Side-chain changes in a minibinder against a Granulicatella copper ion binding protein

The starting design was a 93-residue helical minibinder that laid its first and third helices against a copper ion binding protein from Granulicatella, possibly one domain of the full protein. All structures and binding outcomes here came from prediction, not measurement.

Target: MIKEFKVEGLKCSGCAKAVENAVSAVEGVEKASVDFEAKKLTVEFLQDKAEEQKIIEAVSKAGYQAELA

Starting design: SMMAWRRLHAELARIGDRVQEVLRKIREGEGGREEHIRALERIIRALRRLIRKIKREMRRVRDPDTRERLRILLQGASNELDDVRAILRRVQN

Predicted structure:
Amino acid sequence: MIKEFKVEGLKCSGCAKAVENAVSAVEGVEKASVDFEAKKLTVEFLQDKAEEQKIIEAVSKAGYQAELA
Amino acid sequence: SMMAWRRLHAELARIGDRVQEVLRKIREGEGGREEHIRALERIIRALRRLIRKIKREMRRVRDPDTRERLRILLQGASNELDDVRAILRRVQN
């Protein structure tokens, strides 16, 4: 299952990569990718493991804001 | 402290804006090669200074959550430094 999030507060491409890494570590996440130019986070979940709120919380813990697109 | 994180994050954001402006100029053919090289070199120095500040703050902070935010910020600054160095090599080539 693939979900897209809008990410606010990303001001550098290096930070986008750091957020990608942080989200990839969330349980149930198979793959995370951040498109810095689009301010878009794409998350691939393991089947039956989609927990959008945990993604929002992980991004918030990193110091940014995410919302389901 | 959270105030220190906010200050360091704002510094990184300002540096990111400078990177995007240089990239815009290169893309649009504005300015000369030497001008771009010097701007990128100044950005690299600013990033190195910021990385030192972040590392110093990480040594002082006891709160695990604030330290984790600083660690992620450090990763962001380090990634940006690598990217800018790559851009500089392309401009010099």
């Amino acid at each position: 299952m693939i979900k897209e999030f809008k990410v606010e507060g990303l001001k550098c491409s290096g930070c986008a990569k750091a957020v990608e890494n942080a989200v990839s570590a969330v349980e149930g996440v198979e793959k995370a990718s951040v498109d810095f130019e689009a301010k878009k986070l794409t998350v691939e979940f393991l089947q039956d493991k989609a927990e959008e709120q945990k993604i929002i919380e992980a991004v918030s813990k990193a110091g940014y804001q995410a919302e389901l697109a | 402290s959270m105030m220190a994180w906010r200050r360091l994050h704002a510094e990184l954001a300002r540096i990111g804006d400078r990177v995007q402006e240089v990239l815009r100029k290169i893309r649009e053919g504005e300015g000369g090669r030497e001008e771009h090289i010097r701007a990128l070199e100044r950005i690299i120095r600013a990033l190195r200074r910021l990385i030192r500040k972040i590392k110093r703050e990480m040594r002082r902070v006891r709160d695990p959550d604030t330290r984790e935010r600083l660690r992620i910020l450090l990763q962001g600054a380090s990634n940006e430094l690598d990217d800018v160095r790559a851009i500089l090599r392309r401009v010099q080539n």

On helix 1, binder W5, H9, L12 and A13 met target G63, Y64, C12, C15 and K11. On helix 3, binder R69 and I72 lay along target S60 to G63, while Q75, N79, E80 and D83 covered the stretch from target C12 to A18. Each mutant was built from, and compared with, the incumbent, the best design so far. Changes always refer to binder residues.

The first mutant was A13→R + E80→K. A13 had rested against target K11, while E80 touched target C12 and hydrogen-bonded to S13 and the G14 backbone. Predicted binding was greatly reduced, and no reliable pose emerged. Lysine cannot accept hydrogen bonds as glutamate does, and added positive charge probably suited a site flanked by target K11 and K17 poorly.

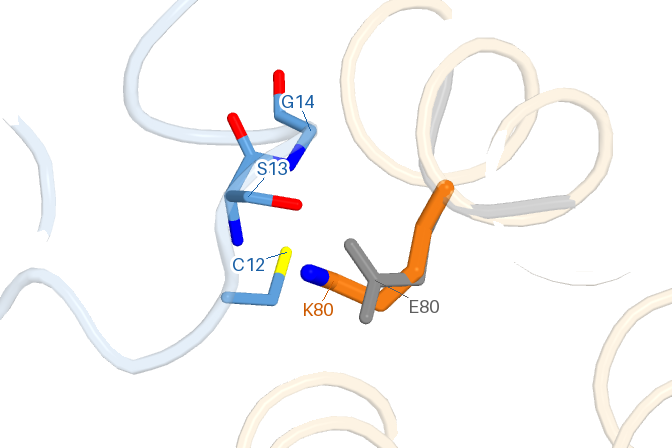
E80→K overlaid on the earlier pose by target C12, S13 and G14, with the old side chain gray, the new one orange and target residues blue. The close-ups each come from a single predicted structure, whose polar contacts are dashed; the text follows the consensus of the predictions, so the two can differ.

W5→I + I72→M altered residues lying on target G63 and A62, respectively. The modelled interaction got weaker. M72 reached target A18 as well as A62, but I5 made no lasting contact, so losing the broad tryptophan ring may have outweighed any gain.

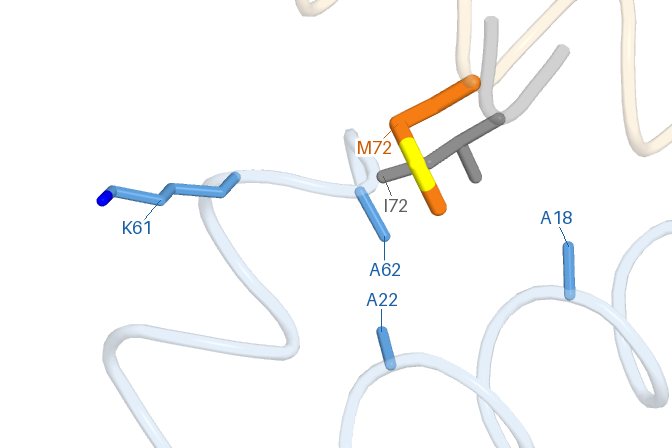
I72→M with target A18, A22, K61 and A62.

D17→S + E80→Y changed a helix 1 residue without a steady partner and the glutamate bonded to target S13 and G14. This mutant came out far behind in the prediction and could not be placed with confidence. Losing the glutamate's hydrogen bonds was a plausible contributor.

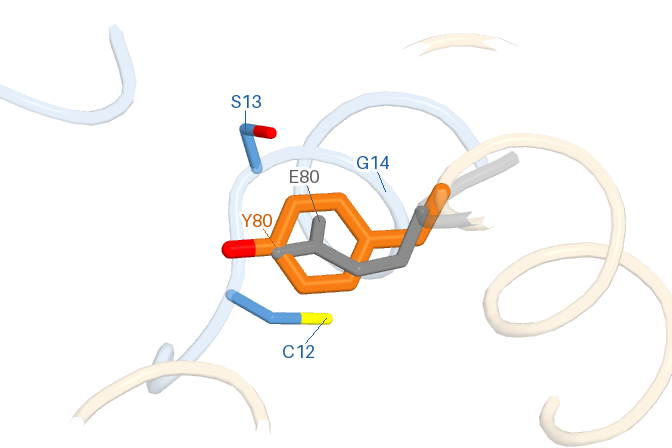
E80→Y overlaid on the earlier pose by target C12, S13 and G14.

A13→F + Q20→W put aromatic rings on helix 1, where alanine had met target K11 and glutamine had grazed target F36 and E37. Predicted binding was reduced. F13 touched target G9 and K11, W20 found no stable partner, and binder H9 traded its hydrogen bond to target Y64 for one to the G63 backbone. The added bulk may have shifted the helix.

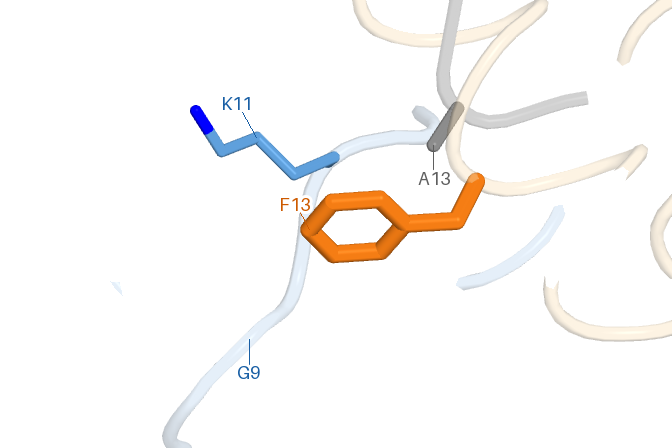
A13→F with target G9 and K11.

A13→Y + R69→T replaced the alanine beside target K11 and the arginine that bonded to the target S60 backbone and lay over G63. The pair was expected to reduce affinity. Y13 reached target G9 and K11, while T69 bonded to the target K61 backbone instead. Threonine probably lacked the reach to cover the arginine's patch.

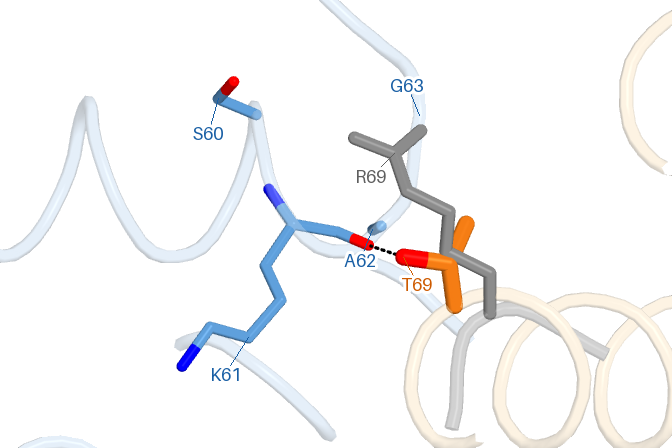
R69→T with target S60, K61, A62 and G63.

In E68→K + G76→Y, both on helix 3, the glutamate had brushed target K61 and the glycine had faced target C12, G14, C15 and A18 with only light contact. The modelled interaction got much weaker, with no dependable pose. A ring probably could not fit where the helix passed so close, and K68 may have repelled target K61.

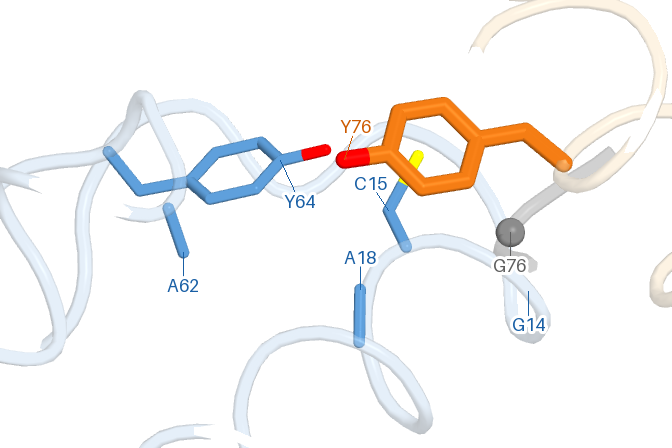
G76→Y with target G14, C15, A18, A62 and Y64.

D17→N + D65→Q neutralized two aspartates, the first without a steady partner and the second just reaching target K61. Predicted binding was essentially unchanged. Neither amide held a contact, suggesting that these charges mattered little in this design.

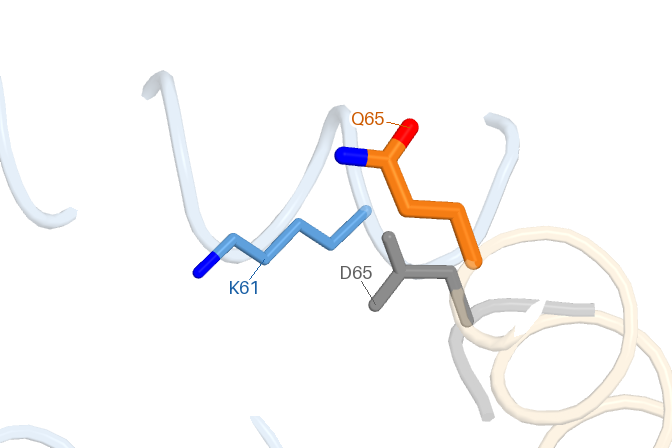
D65→Q with target K61.

L12→F + D83→L changed the leucine against target C12 and C15 and the aspartate that hydrogen-bonded to target S13 and formed a salt bridge with K17. It came out behind in the prediction. F12 kept both cysteine contacts, but L83 only skimmed target S13, and binder N79 lost its bond to the target G14 backbone. The missing polar links were a likely cost.

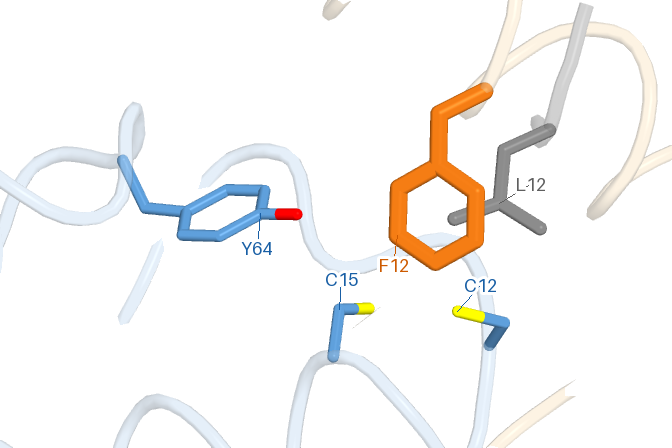
L12→F with target C12, C15 and Y64.

D17→Y + D65→Q revisited the unpartnered aspartate and the one near target K61. The modelled interaction stayed about the same. Neither new residue settled on the target, so even a large ring at position 17 seemed to make little difference.

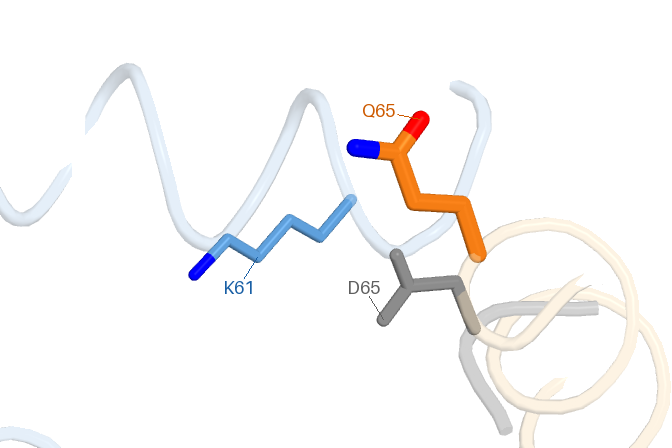
D65→Q beside target K61.

E68→P + E80→W replaced the glutamate near target K61 and the one at target C12, S13 and G14. Expected affinity fell sharply, and the pose was uncertain. Proline may have disrupted helix 3, while tryptophan offered no substitute for the carboxylate's hydrogen bonds.

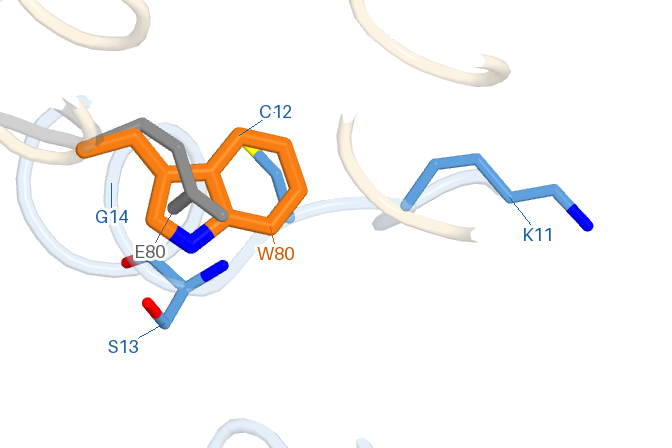
E80→W overlaid on the earlier pose by target K11, C12, S13 and G14.

E80→H + D83→S removed both acids bonded to target S13, which also held target G14 and K17, respectively. Predicted binding was reduced. H80 kept only the contact with target C12, and S83 hardly reached S13. Losing these hydrogen bonds and the salt bridge probably explained the decline.

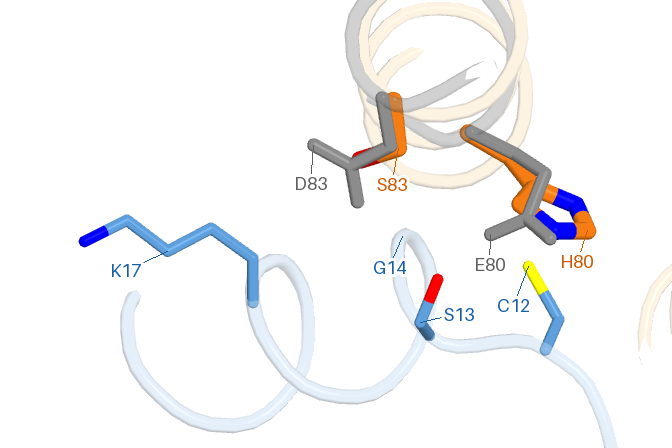
E80→H + D83→S with target C12, S13, G14 and K17.

D17→K + E80→R reversed the charges of the unpartnered aspartate and the glutamate at target S13 and G14. The mutant fell far behind in the prediction, without a trustworthy pose. As in the first mutant, positive charge near the target's lysines was a likely liability.

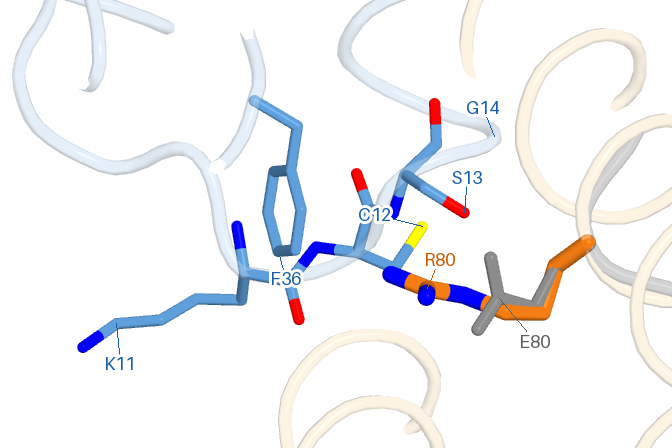
E80→R overlaid on the earlier pose by target K11, C12, S13, G14 and F36.

R69→Y + E80→D changed the arginine at target S60 and G63 and shortened the glutamate at target S13 and G14. The modelled interaction became far weaker, and its pose was unresolved. Aspartate may have been too short to bond, but the loss of the arginine could equally have been responsible.

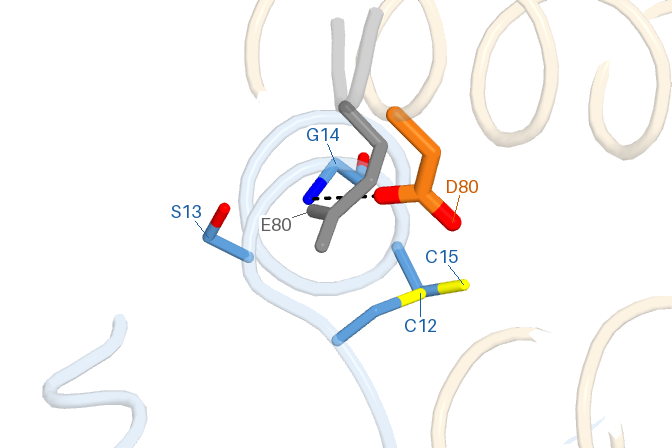
E80→D with target C12, S13, G14 and C15.

A13→D + E80→F put an acid where alanine had met target K11 and a ring where glutamate had bonded to target S13 and G14. Predicted binding was improved, and this mutant replaced the starting design as the incumbent. D13 lay against target K11, and F80 touched target C12 without hydrogen bonds. Binder D17 gained a salt bridge to target K11, H9 bonded to the target A62 backbone, and I72 reached target K61. Negative charge near K11 may have offset the lost bonds, though the contacts did not explain why phenylalanine was tolerated when mutants with other rings there had fared badly.

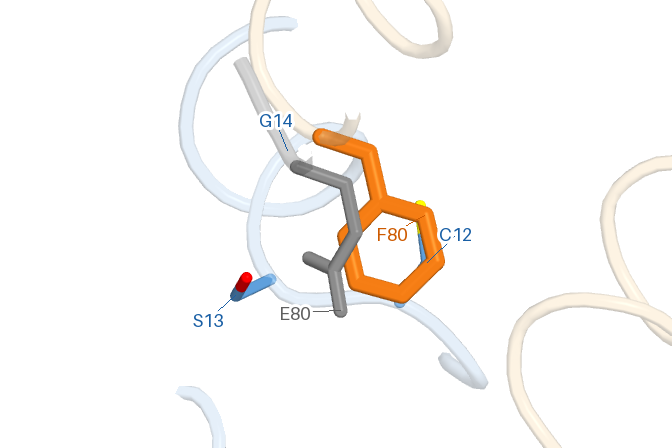
E80→F with target C12, S13 and G14.

F80→M + D83→L replaced the new incumbent's ring at target C12 and its aspartate bonded to target S13. This was expected to reduce affinity greatly. M80 still touched target C12, but L83 made only glancing contact, and binder L12 lost both target cysteines. With neither position bonding to S13, the binder may have slipped.

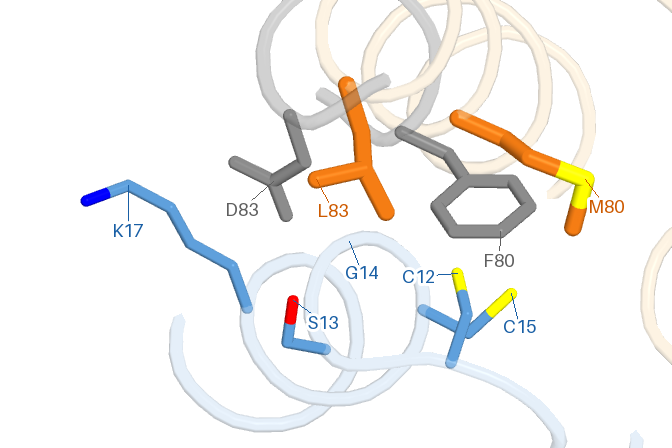
F80→M + D83→L with target C12, S13, G14, C15 and K17.

D17→E + R69→E lengthened the acid now paired with target K11 and reversed the charge of the arginine at target S60 and K61. Predicted binding dropped steeply, leaving no credible pose. Glutamate cannot donate a hydrogen bond to a backbone carbonyl, making R69→E the likelier cause, though it was not tested alone.

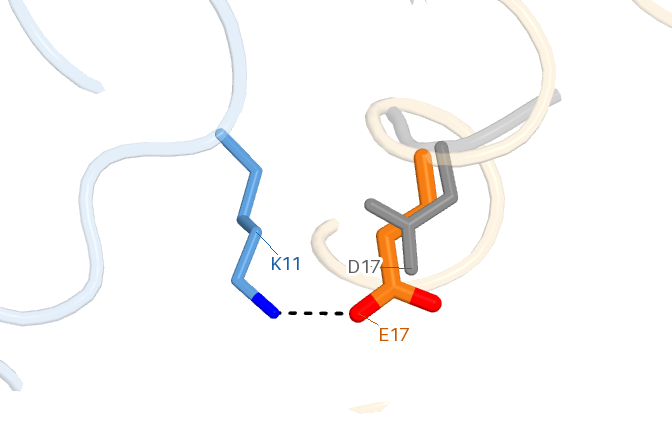
D17→E with target K11.

Q20→H + G76→Q changed the glutamine skimming target F36 and the glycine facing target C12, G14, C15 and A18. The mutant came out far behind, and the prediction could not settle on a pose. As with tyrosine, there was probably too little room for this side chain at position 76.

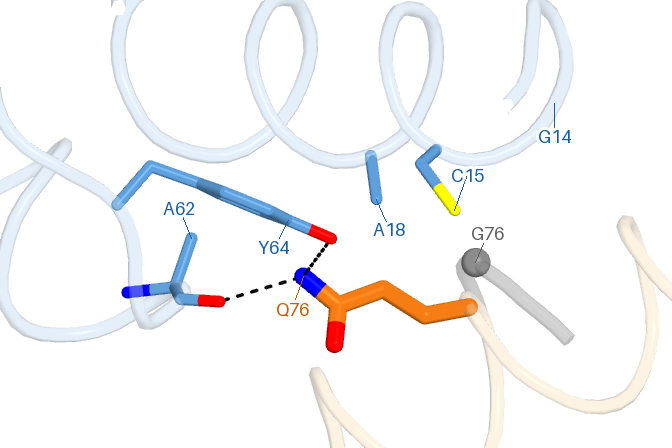
G76→Q with target G14, C15, A18, A62 and Y64.

T66→I + F80→E changed a helix 3 threonine with no steady target contact and restored glutamate where phenylalanine had touched target C12. The modelled interaction got much stronger, and this mutant became the incumbent. E80 kept the C12 contact and hydrogen-bonded to target S13 and the backbones of S13 and G14, while binder Q20 settled against target F36. The restored bonds probably helped, since a carboxylate suits the exposed backbone NH groups at the start of a helix. I66 stayed off the target, and its contribution was unclear.

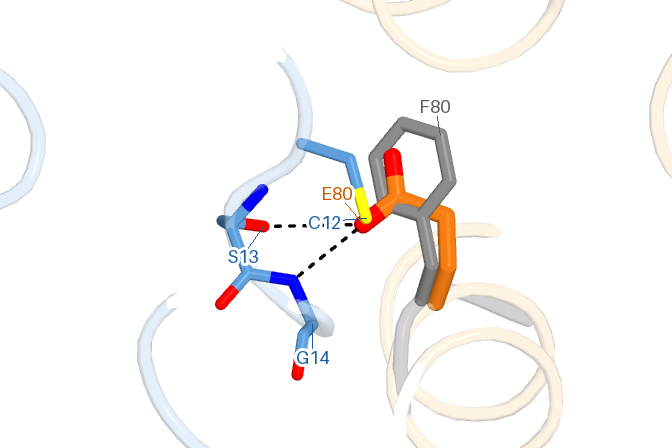
F80→E with target C12, S13 and G14.

That mutant was the best overall. It differed from the start only by A13→D + T66→I, yet came out far ahead in the prediction, with a confidently modelled interface. Neither change was tested alone.

Final design: SMMAWRRLHAELDRIGDRVQEVLRKIREGEGGREEHIRALERIIRALRRLIRKIKREMRRVRDPDIRERLRILLQGASNELDDVRAILRRVQN

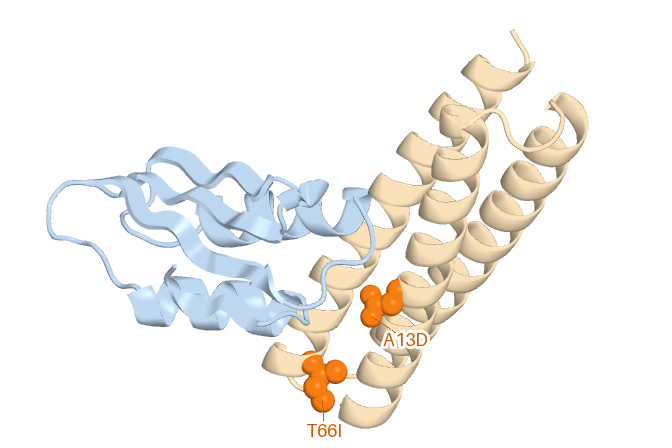
The whole final complex, with the target pale blue, the binder pale orange and side chains that differ from the start as orange spheres.

Against this target, the predictions favored acids around the lysine-flanked cysteine site: binder E80 bonding to target S13 and G14, D83 pairing with target S13 and K17, and a small acid at position 13 beside target K11. They also favored keeping binder L12 on the target cysteines, W5 and H9 over target G63 and Y64, the long hydrogen-bond donor R69 at the target S60 backbone, and hydrophobic I72 on target A62, with the amides Q75 and N79 along the target helix from G14 to N21. Binder positions 17 and 65 tolerated neutral replacements in the starting design. Because every mutant carried two changes, the warnings are inferences, but the predictions disfavored positive charge at binder position 13 or 80, rings at 13, replacing glycine at 76, and giving up R69 or D83.